# Mutating a minibinder against a Trichomonas vaginalis Orf172 domain protein

The binder covered a surface of strands and flanking helices and loops on the bacteriophage T5 Orf172 DNA-binding domain-containing protein of Trichomonas vaginalis. Nothing was measured in the lab: every structure and outcome here was computed.

Target sequence: MISVRFCGTTAYLIDKSLIPIVLLWIDPVVGYNFITYGSFDTERCSEGLLYIVQKPKDFNTKRYKIGRTFNITQRYDSTVNRVKVVFVNDMRAAETELLEKFEKMYGAPTKGKETFEVDEIEKAVKLFDEVAEKYM

Starting binder, 88 residues: QRSYRFRHREFRYRSSSGKNYLFQIFADGEDSAAAEVLFKGRLPFRLHYRDGRLRIVIYLSAVDPEELLEVAEAALEEIRETLRELRQ

Co-folded model of the target and the binder:
């Protein structure tokens, strides 16, 4: 069973062979705009990736960065250690709660607002997973 | 040495039309993963797989619809392989 999700729309569960037909039938204007890059509004897409990463400058330190993105591969090149990456249904809300919880547990972030001094990364991943699960 | 579940894999796929895609697979649980499907450095779509349900998030219409289905099925197979490795 395959569902197709347009950013900001309800997911549909359909046979995969019908996906192209369904896209054009939903709304000819939406289907046309979807086909052309200029109509896609990423600000309305709530689904995305929630992450913990460590940049090369922070390797062998306790500094880790958390955040959200539509495309982690474009956001961070292959030199960045992806400690954990999960998809969530509401990445803005998930990130807001995640930052709140990390600040409460690890104190104020460093300059840049999203980097934290983490004593035990396994505990941080558990907290991350607890938050992410609410938005799955 | 990790005490938590997570696996990142990269897979290069050549479609029947000769296009080269890059799959970036992120498996984060027993039955939970995402795949970024890239073409020429762009992300036309992403797969979300959780508990037997597949969602395809489509960003760009540059991919032919029949090729979308072919490539998505290939990416789903790599998701399944990655999850199998994560489970052992």
């Amino acid at each position: 069973m395959i569902s197709v999700r347009f950013c900001g729309t309800t997911a549909y569960l359909i046979d995969k062979s019908l996906i192209p037909i369904v896209l054009l039938w939903i709304d000819p204007v939406v289907g046309y705009n979807f086909i052309t890059y200029g109509s896609f509004d990423t600000e309305r897409c709530s689904e995305g990736l929630l992450y913990i990463v460590q940049k090369p400058k922070d390797f062998n330190t306790k500094r880790y960065k958390i955040g959200r993105t539509f495309n982690i591969t474009q956001r961070y090149d292959s030199t960045v250690n992806r400690v954990k990456v999960v998809f969530v249904n509401d990445m803005r809300a998930a990130e807001t709660e995640l930052l709140e919880k990390f600040e409460k547990m690890y104190g104020a972030p460093t300059k840049g607002k999203e980097t934290f001094e983490v004593d035990e990364i396994e505990k941080a991943v558990k907290l991350f997973d607890e938050v992410a699960e609410k938005y799955m | 040495q990790r005490s938590y579940r997570f696996r990142h894999r990269e897979f290069r796929y050549r479609s029947s039309s000769g296009k080269n895609y890059l799959f970036q697979i992120f498996a984060d649980g027993e039955d939970s993963a995402a795949a970024e499907v890239l073409f020429k450095g762009r992300l036309p779509f992403r797969l979300h797989y959780r508990d037997g349900r597949l969602r395809i998030v489509i960003y760009l219409s540059a991919v032919d619809p029949e090729e979308l289905l072919e490539v998505a099925e290939a990416a789903l197979e790599e998701i399944r392989e990655t999850l199998r490795e994560l489970r052992q």

The binder's fifth strand paired with the target's S3 and R5, while its N-terminal loop lay along the target's V83 to V85. Its middle strands faced the target's N71 to T73 and F87, and its helix reached the target's K16 and I19. All mutations below were in the binder.

## 1. Candidate H8W/H48Y/Y59Q/L60M

Once H8W/H48Y/Y59Q/L60M was made, the predicted interaction was severely undermined, and no reliable pose emerged. Binder Y59 had rested against target F40 and F70, and binder H48 against target F87. Losing the ring at 59 may have mattered, but no mutation was tested alone.

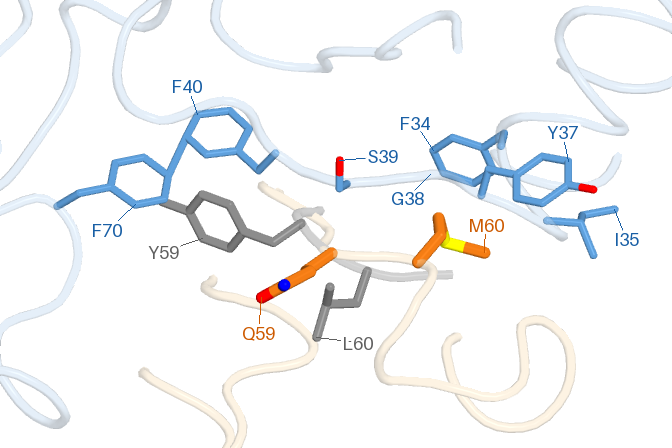
L60M and Y59Q near target F34, F40 and F70, with old side chains gray, new ones orange and target residues blue, as in all close-ups. Dashes in these pictures mark polar contacts in a single prediction; the discussion ignores those that don't recur across predictions.

## 2. Candidate R50I

The R50I variant was predicted to bind far less strongly and could not be placed with confidence. Arginine had lain against target F87 and M136 and hydrogen-bonded to the F87 backbone. Isoleucine presumably lacked the reach and polar tip for this site.

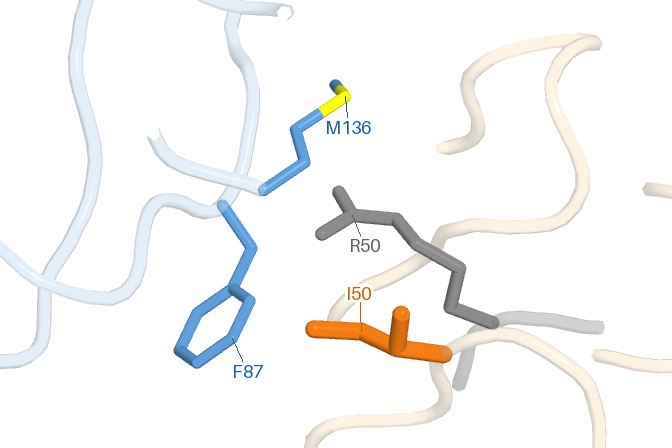
R50I with target F87 and M136.

## 3. Candidate Y4T/S32F/L43S/H48V

Under Y4T/S32F/L43S/H48V, the modelled interface became much weaker, with no dependable pose. Binder Y4 had hydrogen-bonded to the target's V83 backbone and nestled against K84, E122 and V125. Threonine seemed too short to do both, though the other mutations could have contributed.

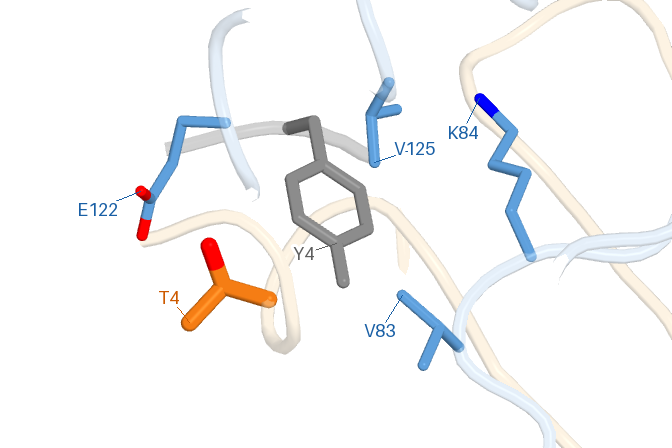
Y4T, laid onto the earlier pose, with target V83, K84, E122 and V125.

## 4. Candidate H48N

Predicted binding by the H48N variant surpassed that of the running best. Asparagine touched target F87, as histidine had. Elsewhere, binder L54, R55 and I58 gained hydrogen bonds to target M1, S3 and R5, respectively, suggesting that the smaller residue let the strands pair more fully. H48N was carried forward.

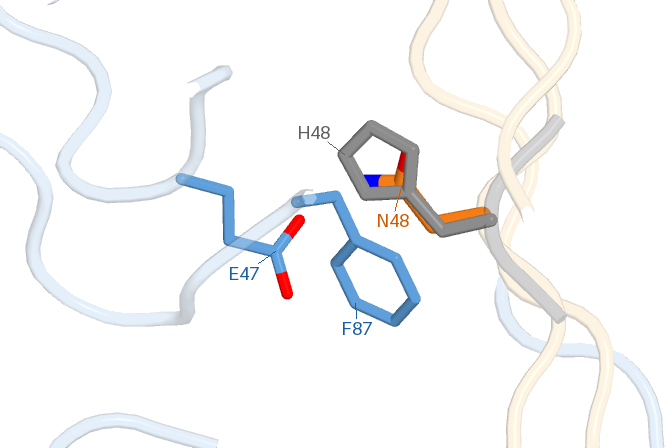
H48N with target E47 and F87.

## 5. Candidate E36Q

With E36Q, the computed verdict on binding was much worse, and the pose was unresolved. Glutamate had touched target L49, N71 and I72 and hydrogen-bonded to the I72 and T73 backbone and to T73 itself. Glutamine swaps an accepting oxygen for a donor and removes the charge, which probably spoiled that network.

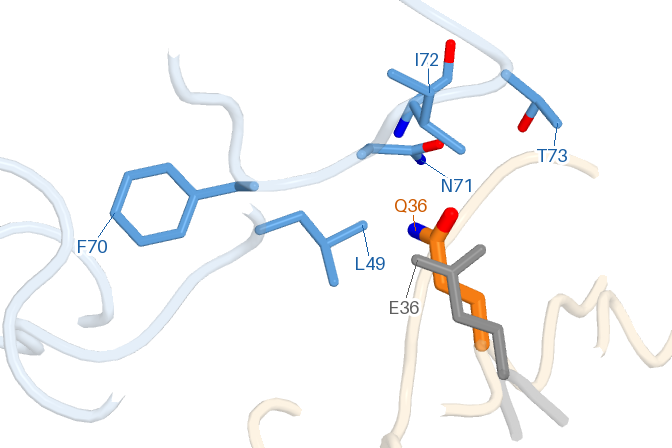
E36Q with target L49, N71, I72 and T73.

## 6. Candidate R5K

Once R5K was made, the modelled interaction was weakened. Lysine kept the charge but only grazed target K84, losing a backbone hydrogen bond. Binder Y4 and R55 also lost their bonds to target V83 and S3, suggesting that the loop had loosened.

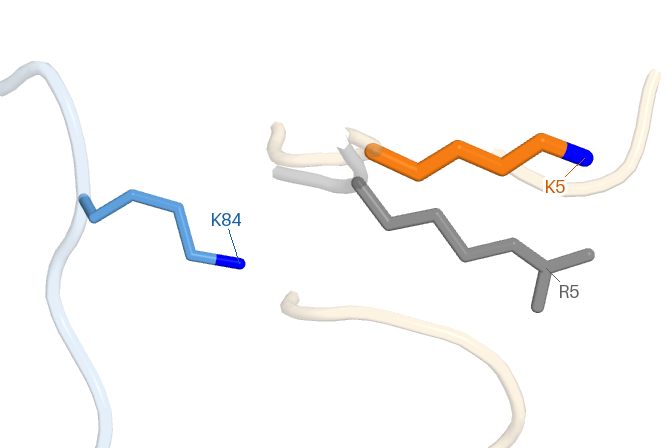
R5K with target K84.

## 7. Candidate R5K/L43Q/R46I/E78R

The R5K/L43Q/R46I/E78R variant was predicted to bind more strongly, in a shifted pose. Binder Q43 gained a hydrogen bond to the target's F70 backbone, while I46 gave up arginine's bond there for hydrophobic contact with target L49 and F87. Binder R50 left target F87 for a salt bridge with E133.

Binder K5 now held the backbone bond to target K84, so its effect apparently depended on context, and R78 made no lasting contact. All four were carried forward, with no way to divide the credit.

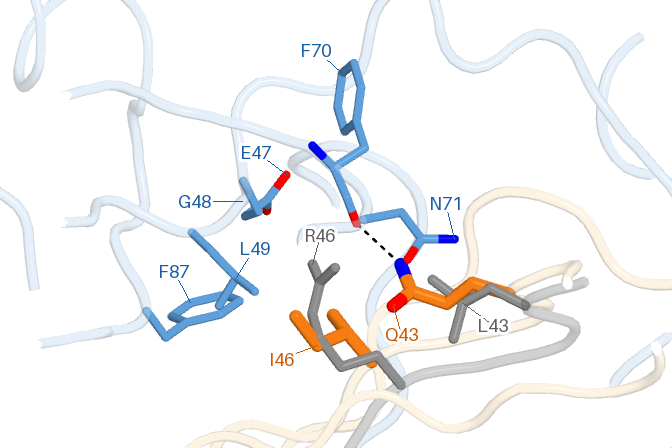
R46I and L43Q with target L49, F70, N71 and F87.

## 8. Candidate Y4Q/Q24Y/F26Y/I56L

Under Y4Q/Q24Y/F26Y/I56L, the predicted interface became far weaker. Binder Y24 still touched target T73, L56 kept the strand pairing, and Y26 added a hydrogen bond to target R82. However, Q4 lost tyrosine's contacts, and binder K5 and F6 lost some too, suggesting that the N-terminal loop had lifted away.

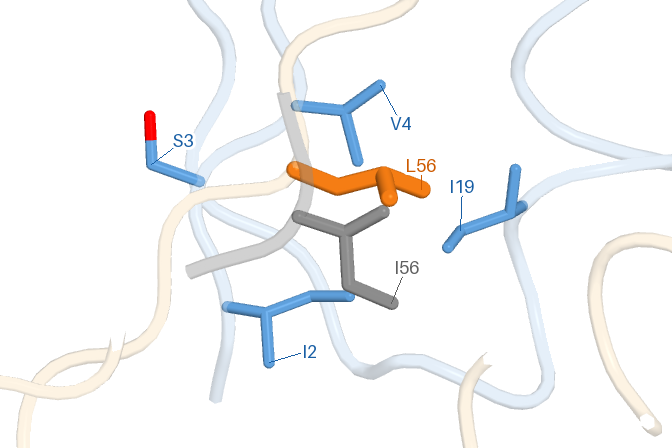
I56L with target I2, S3, V4 and I19.

## 9. Candidate Y4N/Q24S/R55Y/V57D

Computed binding by the Y4N/Q24S/R55Y/V57D variant trailed the running best badly, and no trustworthy pose formed. Binder V57 had sat against target E47 and F87, where aspartate might be repelled by the glutamate. Binder Y4's ring and R55's hydrogen bond to target N89 were also removed, leaving the cause uncertain.

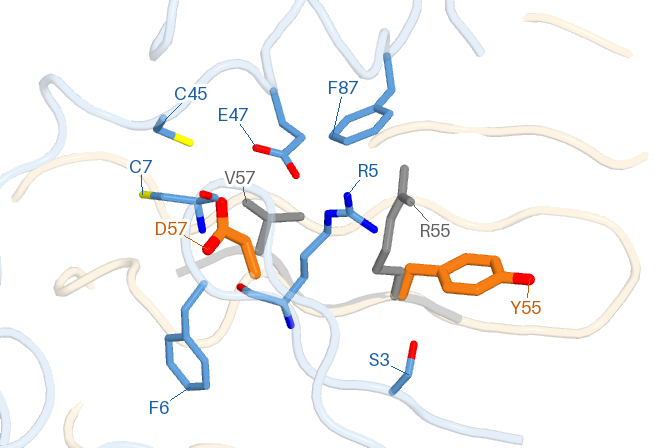
R55Y and V57D, laid onto the earlier pose, with target R5, E47 and F87.

## 10. Candidate S61A

With S61A, the predicted verdict on binding was an improvement. Alanine retained serine's contact with target F34 and backbone bond to G38, and added packing against G38. Binder I56 also reached target I2. A methyl group probably suited this nonpolar spot better than a hydroxyl, and S61A was carried forward.

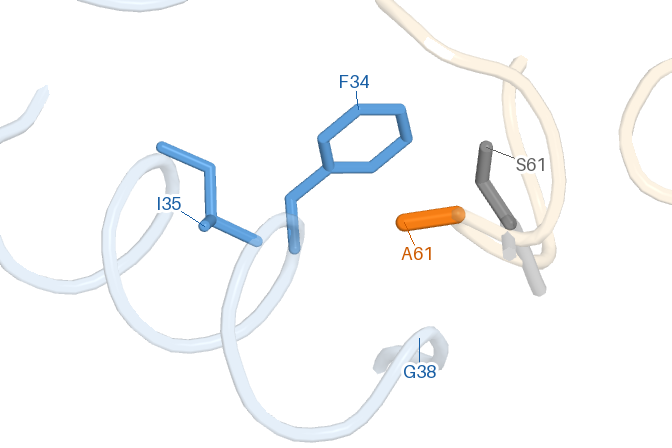
S61A with target F34, I35 and G38.

## 11. Candidate I56V

Once I56V was made, the modelled interaction stayed about level with the running best. Valine lost contact with target I2 but kept V4 and the backbone bonds to S3 and R5, which apparently mattered more than the missing carbon. Isoleucine was retained.

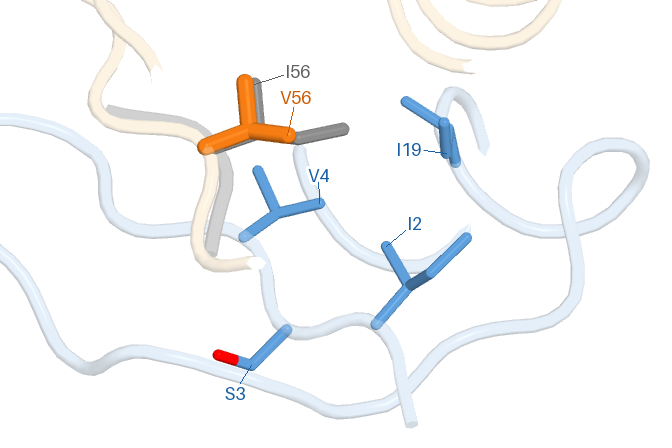
I56V with target I2, S3 and V4.

## 12. Candidate F11Y/D28N/Q43L/R53K

The F11Y/D28N/Q43L/R53K variant was predicted to bind less strongly. Binder L43 lost glutamine's hydrogen bond to target F70, and N28 exchanged a bond to target K84 for one to the V85 backbone. Either could have contributed, whereas binder positions 11 and 53 had little or no target contact.

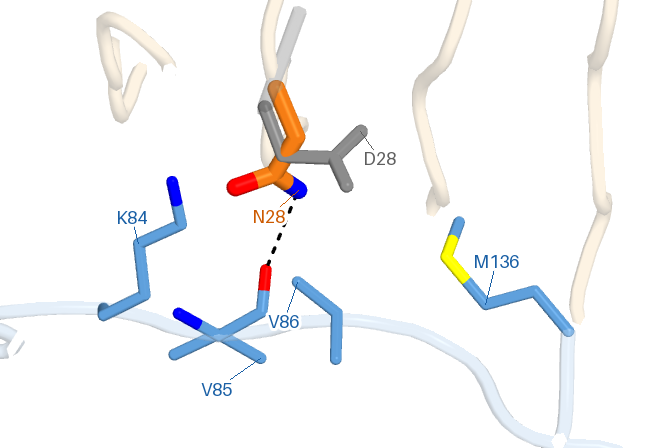
D28N with target K84, V85 and V86.

## 13. Candidate S3H

Under S3H, the computed interface became much weaker. Histidine pressed against target E122, which serine had only brushed, but binder Y4, K5 and D28 lost their hydrogen bonds to target V83 and K84. The larger side chain may have displaced the loop.

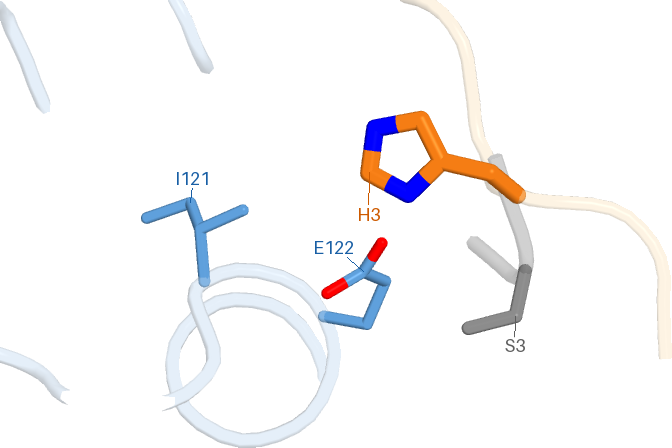
S3H with target I121 and E122.

## 14. Candidate I46F/I56S/L69Y/E73R

Predicted binding by the I46F/I56S/L69Y/E73R variant fell far behind the running best, without a credible pose. Binder E73 had formed a salt bridge with target K16, which arginine would be expected to repel. The hydrophobic contacts of binder I46, I56 and L69 (the last with target K16, I19 and P20) were also at stake, so no single cause stood out.

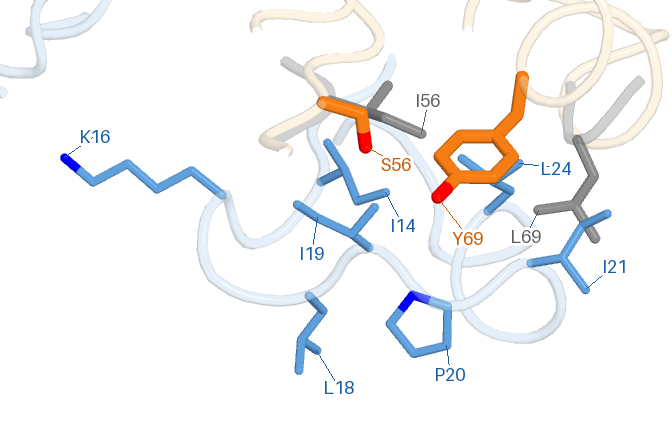
I56S and L69Y with target K16, I19 and P20.

## 15. Candidate D28T

With D28T, the modelled verdict on binding was much worse. Threonine still touched target V86, but the hydrogen bond to K84 disappeared, as did those from binder Y4 and K5 to target V83 and K84. Aspartate's charge or unbranched shape may have steadied this region.

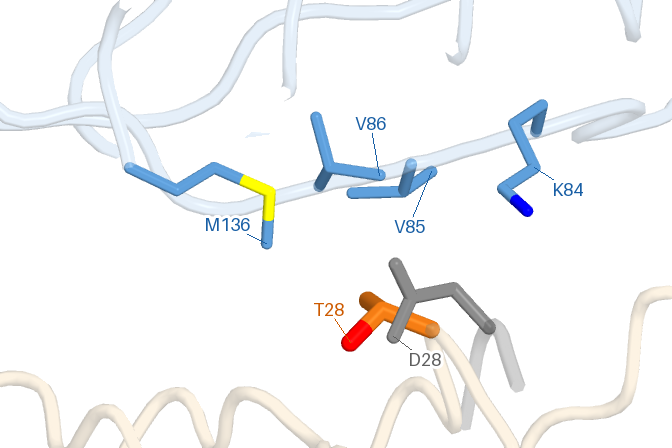
D28T with target K84, V85 and V86.

## 16. Candidate F26Y

Once F26Y was made, the predicted interaction was sharply undermined. The ring stayed against target I72 and V85 and gained hydrogen bonds to T73 and R82, yet binder Y4, K5 and D28 lost theirs to target V83 and K84. Accommodating the hydroxyl may have pulled the binder out of alignment.

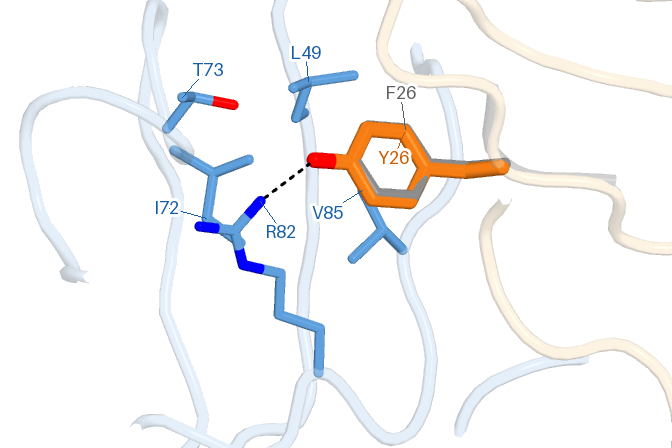
F26Y with target I72, T73, R82 and V85.

## What the predictions favored

The best design was candidate 10, carrying R5K/L43Q/R46I/H48N/S61A/E78R. It was predicted to bind far better than the start, with a confidently modelled interface.

Final binder: QRSYKFRHREFRYRSSSGKNYLFQIFADGEDSAAAEVLFKGRQPFILNYRDGRLRIVIYLAAVDPEELLEVAEAALERIRETLRELRQ

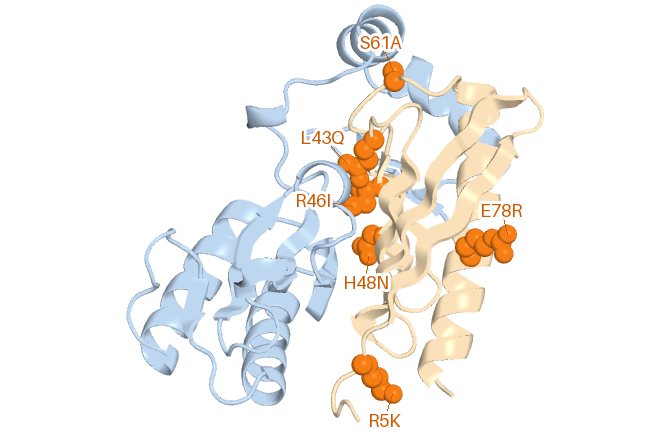
The final complex, with the target pale blue, the binder pale orange and side chains that differ from the start as orange spheres.

The predictions favored backbone pairing of binder residues 54 to 58 with the target's first strand, with isoleucine or valine at 56. They also favored keeping the hydrogen bonds from binder Y4, K5 and D28 to target V83 and K84. Single mutations supported a binder with phenylalanine at 26, aspartate at 28, glutamate at 36, asparagine at 48, arginine at 50 and alanine at 61.

Support was less direct for the binder's aromatic Y4 and Y59, polar Q43, hydrophobic I46, V57 and L69, and acidic E73, which were only changed in groups. The models argued against histidine at binder position 3, a hydroxyl on the ring at 26, and any new contact gained at the expense of the bonds to target V83 and K84.